Designing a minibinder against a bS18 acetyltransferase

A tryptophan on a beta strand offered a broad aromatic surface at this site on the [ribosomal protein bS18]-alanine N-acetyltransferase of Thermodesulfobacteriota. A 68-residue helical minibinder lay across it. Every structure and binding effect described here came from computation, and none was measured.

Target sequence: MKWCLRQMTASDLPQVVAIERSCYPQPWSVDLFQREFDNPLAQLFVCACQDDVIGYLCLWNIAGEVEIHNVATSPQWQRKGVAALLMQALWDYIDKHQIVDRAFLEVRCSNHAAIHLYEKHLFRVTDCRKGYYSNGDGEDALLMCWQRTMD

Starting binder sequence: MSRIRYIRRRLRRLRRRREDRGRPPSEKPGKMLRSMERILEKLESSDSENREELLDYIEDQIDELEEQ

The two are predicted to dock like this:
Amino acid sequence: MKWCLRQMTASDLPQVVAIERSCYPQPWSVDLFQREFDNPLAQLFVCACQDDVIGYLCLWNIAGEVEIHNVATSPQWQRKGVAALLMQALWDYIDKHQIVDRAFLEVRCSNHAAIHLYEKHLFRVTDCRKGYYSNGDGEDALLMCWQRTMD
Amino acid sequence: MSRIRYIRRRLRRLRRRREDRGRPPSEKPGKMLRSMERILEKLESSDSENREELLDYIEDQIDELEEQ
Repeated sequence: MKWCLRQMTASDLPQVVAIERSCYPQPWSVDLFQREFDNPLAQLFVCACQDDVIGYLCLWNIAGEVEIHNVATSPQWQRKGVAALLMQALWDYIDKHQIVDRAFLEVRCSNHAAIHLYEKHLFRVTDCRKGYYSNGDGEDALLMCWQRTMD
Repeated sequence: MSRIRYIRRRLRRLRRRREDRGRPPSEKPGKMLRSMERILEKLESSDSENREELLDYIEDQIDELEEQ
């Protein structure tokens, strides 16, 4: 047994913040992560290998609409299936919470690996926010959506 | 002025200020501010058991980001 999926706890934060800082040029602060524990809409998950946090997922459930706010994998664990396991946390949550009928995320249009992963999990592109930021990296953002089907 | 309308005005001002400084929308604080605007829209259109708790949370985040 190599990896486990569980809810994030405050004791995970030093490792979560270290991953966040390694993955993003504008990382969430430790205070922002701590405040998410007080957010009644938030669900926070980690993927752990024994005592090591190797990835995390933060989502908000807004009256049955789930938004993925943060997802990251430790750089040394990338491309080894950790992100797919974090998506399993999302599906376990959605299965447990039948009120959820849609899930959304935003992704840079150049992030082809993430887009491919989300498409494998039945997210579809539903909108593109063109020219949203024209400065330097002001690239388009894709809105991707999963919708629960009711036959 | 209703609490929701006041908070929405503060939130929009903060988001515009960050955009005017050239911050991309995929930046995490920017994404969070947009999601909080969606929460306010839902609170205006329907009742929520967590209304005051959500408004308190949003105000706390606005206060924190304004100090930065």

All substitutions were in the binder, and each variant was built on and compared with the working design, the best so far.

The first variant combined K31->I and M32->Q in the second helix. K31 had hydrogen-bonded to the backbone of target I68, and M32 had rested on the tryptophan, target W60. The result was a predicted loss. No reliable bound structure emerged, and the cause could have been either the missing hydrogen-bond donor or the polar amide beside the ring.

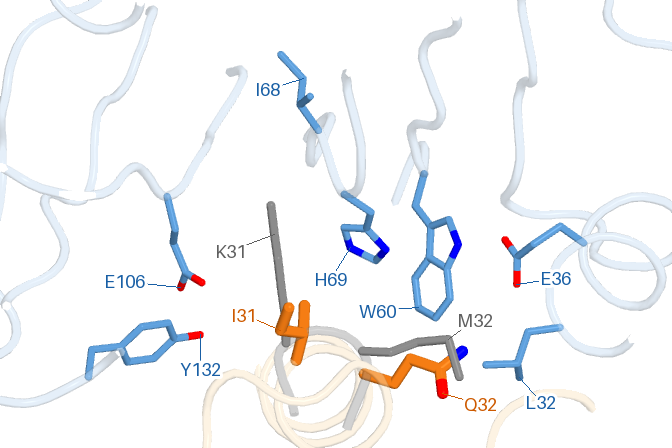
K31->I and M32->Q near target W60, I68 and H69, with old side chains gray, new ones orange and target residues blue. Dashes in these pictures mark polar contacts in a single prediction; the text follows the consensus of the predictions, so the two can differ.

M32->N alone changed that same contact with target W60. By the model, this variant was less likely to bind, and its placement was uncertain. Short, polar asparagine was probably a poor replacement for flexible, nonpolar methionine against an aromatic face.

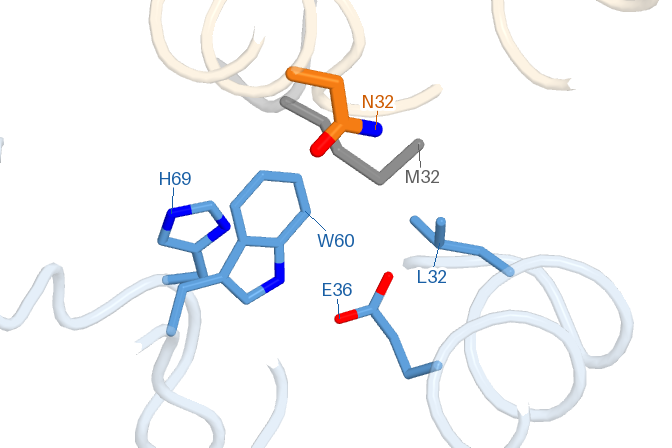
M32->N with target L32, E36, W60 and H69.

R34->N and R38->I replaced arginines that had formed salt bridges, R34 with target E106 and R38 with target E65 and E67. The pair was predicted to be deleterious. The model found no convincing arrangement, plausibly because neutral side chains left this acidic patch without partners.

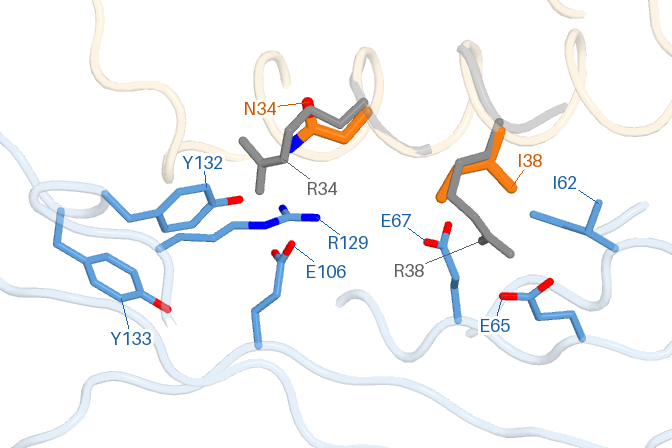
R34->N and R38->I with target E65, E67, E106 and R129.

I39->V trimmed a side chain lying against target L41, W60 and I62. This brought a predicted gain and became the working design. Valine kept the contacts with target L41 and I62 but no longer reached W60, while binder Q61 came to rest on target R35. The smaller residue may have let the helices settle more comfortably.

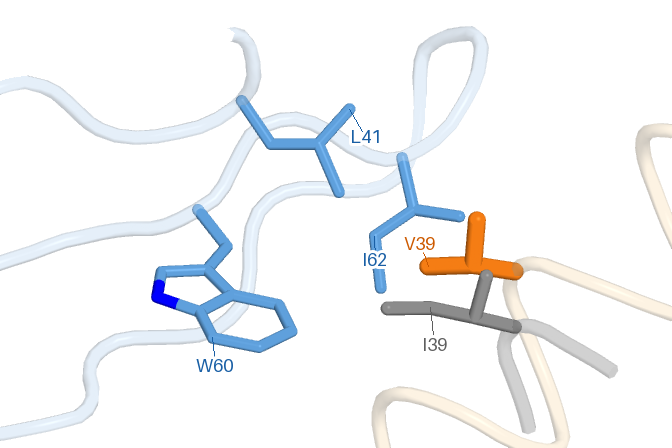
I39->V with target L41, W60 and I62.

S35->T, R38->K and V39->I came next. S35 had touched target W60 and hydrogen-bonded to E67 and H69, R38 had paired with target E65 and E67, and V39 had met target L41 and I62. Although chemically conservative, the set produced a large predicted loss, with no dependable bound structure. Reversing the helpful valine substitution probably contributed, but the share of each change was unknown.

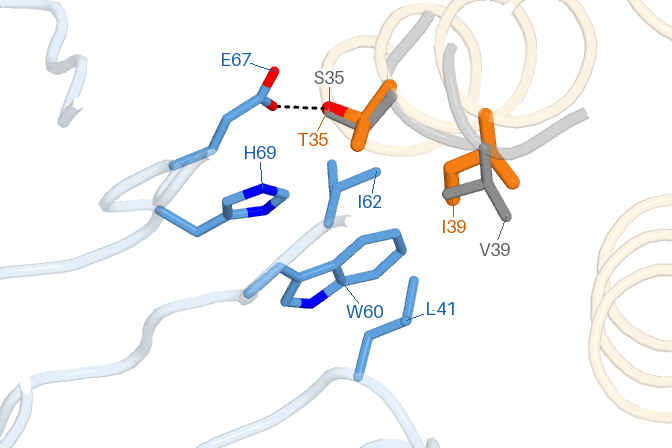
S35->T and V39->I with target L41, W60, I62, E67 and H69.

In the third helix, Y57->Q replaced a tyrosine that had hydrogen-bonded to target E36 and leaned on N39, P40 and W60. The variant was less likely to bind, by the model. Glutamine retained only target P40, and binder V39, L54 and Q61 also lost contacts. The ring apparently supplied bulk and reach that an amide could not.

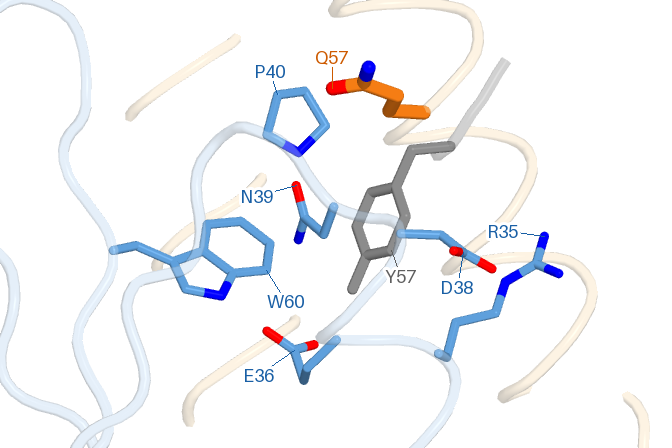
Y57->Q with target E36, N39, P40 and W60.

Another variant joined M36->I, D60->Y and Q61->D. M36 had lain on target W60, while D60 had grazed target R35 and Q61 had pressed against it. A predicted loss followed. I36 kept its contact, Y60 lay along target R35, and D61 formed a salt bridge with that arginine. However, D61 also approached the negative charge of target E36, and binder Y57 left target W60, which may have outweighed the additions.

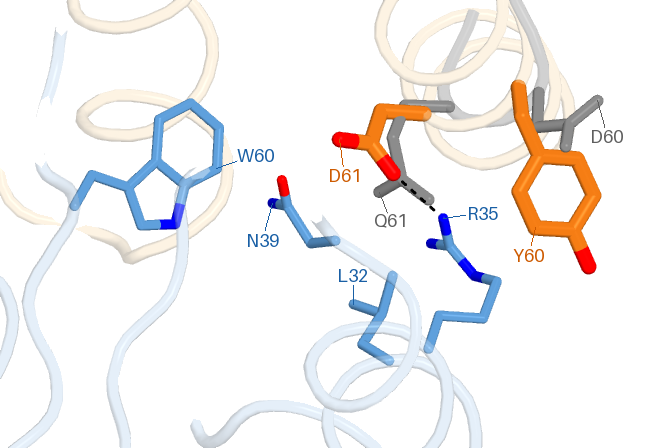
D60->Y and Q61->D with target L32, R35, N39 and W60.

P25->L and N50->W altered a loop proline resting on target Y132 and an asparagine just brushing target P40. Together they were predicted to be deleterious. W50 lay against target P40, but L25 found no lasting partner, and binder S26 left target Y132 and Y133. Proline's rigidity may have helped hold the loop in place.

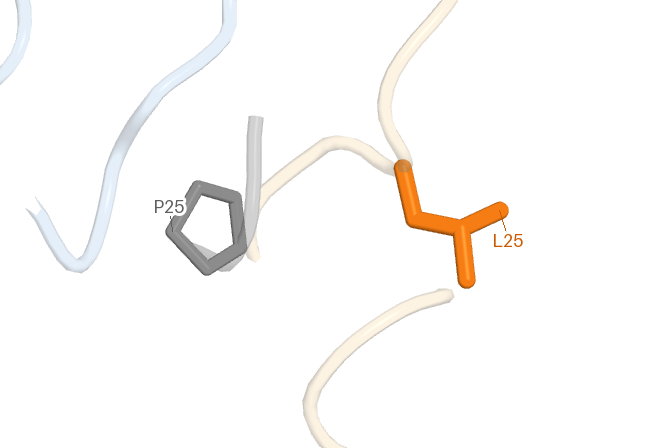
P25->L, with the old binder laid onto the new pose and no target residue near enough to draw.

M32->Y, S35->L and D60->A were tried together. In the working design, M32 had touched target L32, S35 had hydrogen-bonded to target E67 and H69 beside W60, and D60 had skimmed target R35. The model rated the variant less likely to bind. Y32 met target W60 and hydrogen-bonded to E36, L35 spread over target W60, I62, E67 and H69, and A60 had no steady partner. The added bulk perhaps failed to repay the loss of serine's hydrogen bonds.

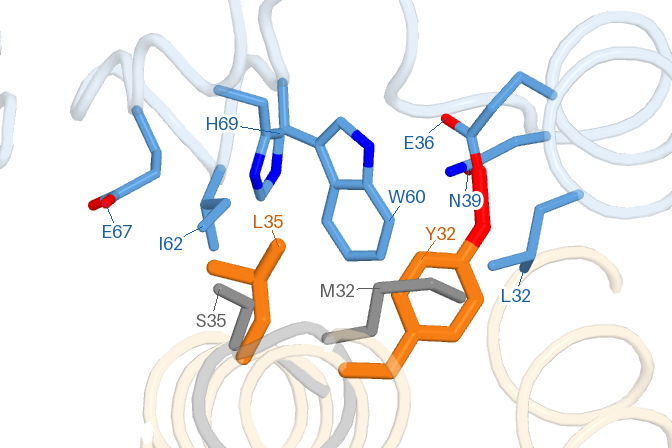
M32->Y and S35->L with target E36, W60, I62, E67 and H69.

P24->A, M32->K and R38->Q changed a proline lightly touching target Q26 and S134, the methionine on target L32, and the arginine paired with target E65 and E67. The outcome was a predicted loss. K32 reached target W28 and W60 and formed a salt bridge with E36, but Q38 only grazed target E67, A24 lost touch, and binder P25 left target Y132. The new ion pair seemingly could not offset those losses.

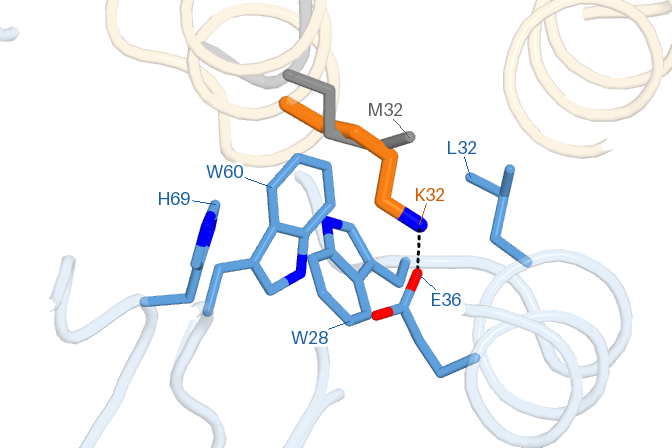
M32->K with target W28, L32, E36 and W60.

The next variant carried E19->K, K31->F and E64->V. E19 had lacked a steady partner, and E64 had sat near the like charge of target D31. K31 had touched target H69, hydrogen-bonded to the I68 backbone and paired with E106. A large predicted gain made this the working design. F31 lay against target E67, H69, L105 and E106, V64 against target D31, L32 and R35, and K19 remained free. Binder P24 and P25 also reached target G131, and binder S26 hydrogen-bonded to the target E139 backbone. Aromatic packing and relief of repulsion were both plausible causes, but neither was tested alone.

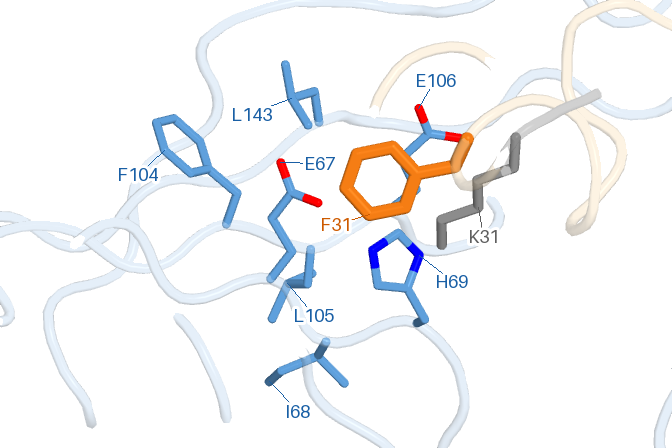
K31->F with target E67, H69, F104, L105 and E106.

R34->P and Q68->L removed a salt bridge to target E106, a contact with target R129 and a terminal hydrogen bond to target S29. This variant was far less likely to bind, by the model. Neither new residue held a contact, and the binder loop lost its hold on target G131 and E139. Proline lacks a backbone amide hydrogen and probably disturbed the second helix.

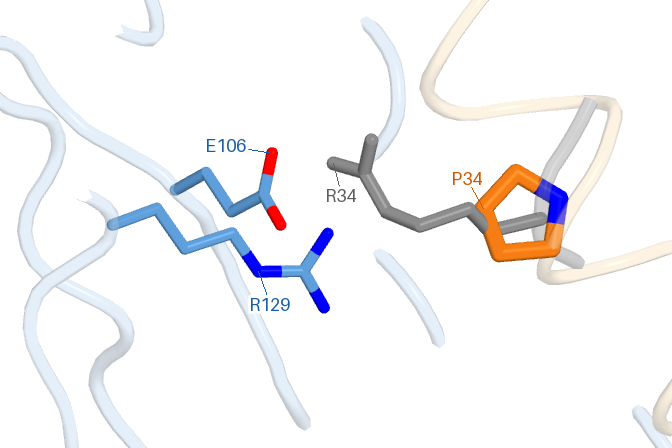
R34->P with target E106 and R129.

E27->L, R34->M and E53->D followed. E27 had brushed target Q26, R34 had paired with target E106 beside R129, and E53 had rested on target P40. The combination was predicted to be deleterious. L27 nestled among target E106, V107, R108, Y132 and Y133, but M34 and D53 only grazed target R129 and P40, respectively. The lost salt bridge may have mattered, as may the loop's departure from target G131 and E139.

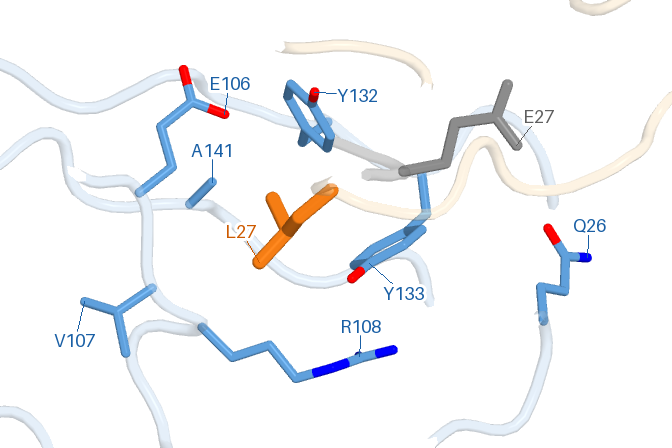
E27->L with target E106, V107, R108, Y132 and Y133.

R23->D, M32->L and E53->A affected a hydrogen bond to target Q26, packing against target W28, L32 and W60, and a contact with target P40, respectively. They were predicted to be neutral, and the working design stayed. L32 and A53 of the binder preserved their predecessors' contacts, while D23 lightly touched target Q26 and Y133. Leucine thus appeared able to fill methionine's nonpolar role.

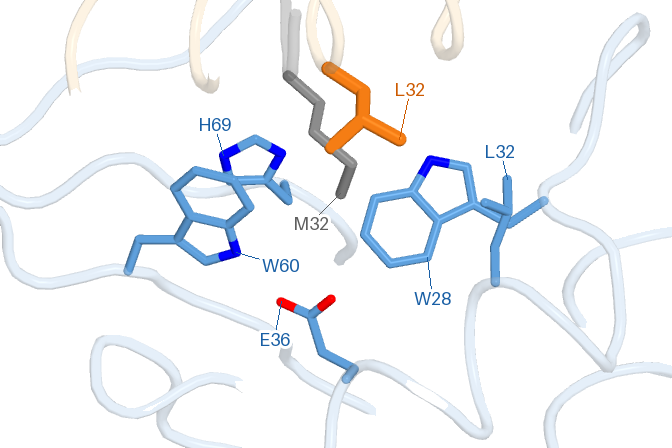
M32->L with target W28, L32 and W60.

N50->L and Q68->T replaced residues that had touched target P40 and hydrogen-bonded to target S29, respectively. The pair was predicted to be beneficial and was carried forward. L50 stayed on target P40, whereas T68 had no steady partner. Binder F31 also reached target F104, and binder Y57 hydrogen-bonded to target N39. Leucine plausibly suited the nonpolar proline ring, although its effect was not isolated.

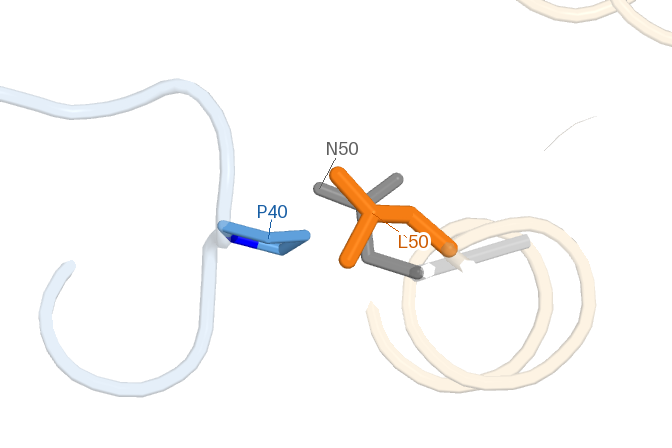
N50->L with target P40.

S26->Y, K42->Y and T68->E were then combined. S26 had touched target R129 and hydrogen-bonded to the E139 backbone, K42 had lain on target I62, and T68 had been free. The model indicated a predicted loss. Y26 kept the hydrogen bond but shifted to target R108 and A141, Y42 moved to target A63, and E68 hydrogen-bonded to target S29. Binder P24 and P25 left target G131, suggesting that the bulkier residue displaced the loop.

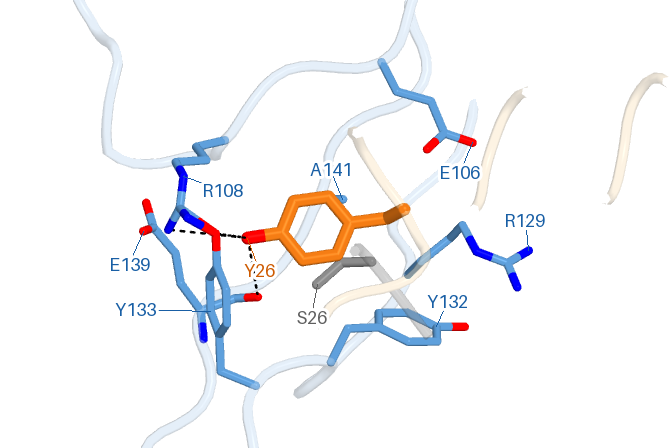
S26->Y with target R108, R129, E139 and A141.

The best design overall carried E19->K, K31->F, I39->V, N50->L, E64->V and Q68->T. By the model, it was far more likely to bind than the starting design, and its interface was predicted with confidence.

Final binder sequence: MSRIRYIRRRLRRLRRRRKDRGRPPSEKPGFMLRSMERVLEKLESSDSELREELLDYIEDQIDVLEET

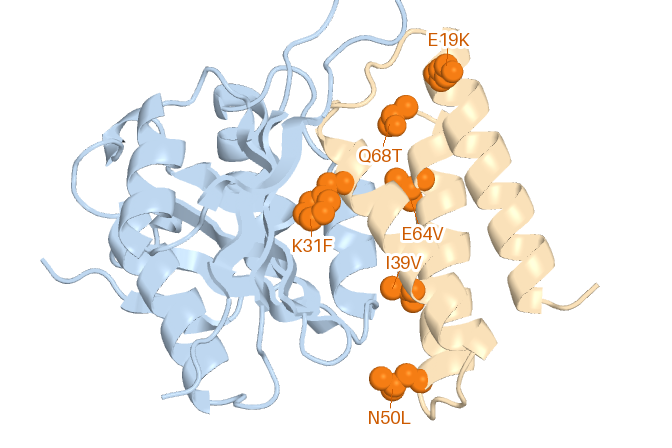
The final complex, with the target pale blue, the binder pale orange and side chains differing from the start as orange spheres.

The predictions favored a nonpolar core around target W60, with methionine or leucine at binder position 32, methionine at 36, tyrosine at 57 and a compact valine at 39. Mostly on the evidence of combined substitutions, they also favored phenylalanine at binder position 31 near target H69 and F104, leucine at 50 against target P40, and an uncharged valine at 64 beside target D31.

The preferred polar contacts came from binder S35 and R38 facing target E67, and binder R34 facing target E106, while binder P25 and S26 held the loop against target residues 129 to 133 and E139. The predictions argued against a short polar residue at binder position 32, loss of the ring at 57, removal of the arginines, proline within the second helix, and bulky loop residues that gained contacts while displacing their neighbors.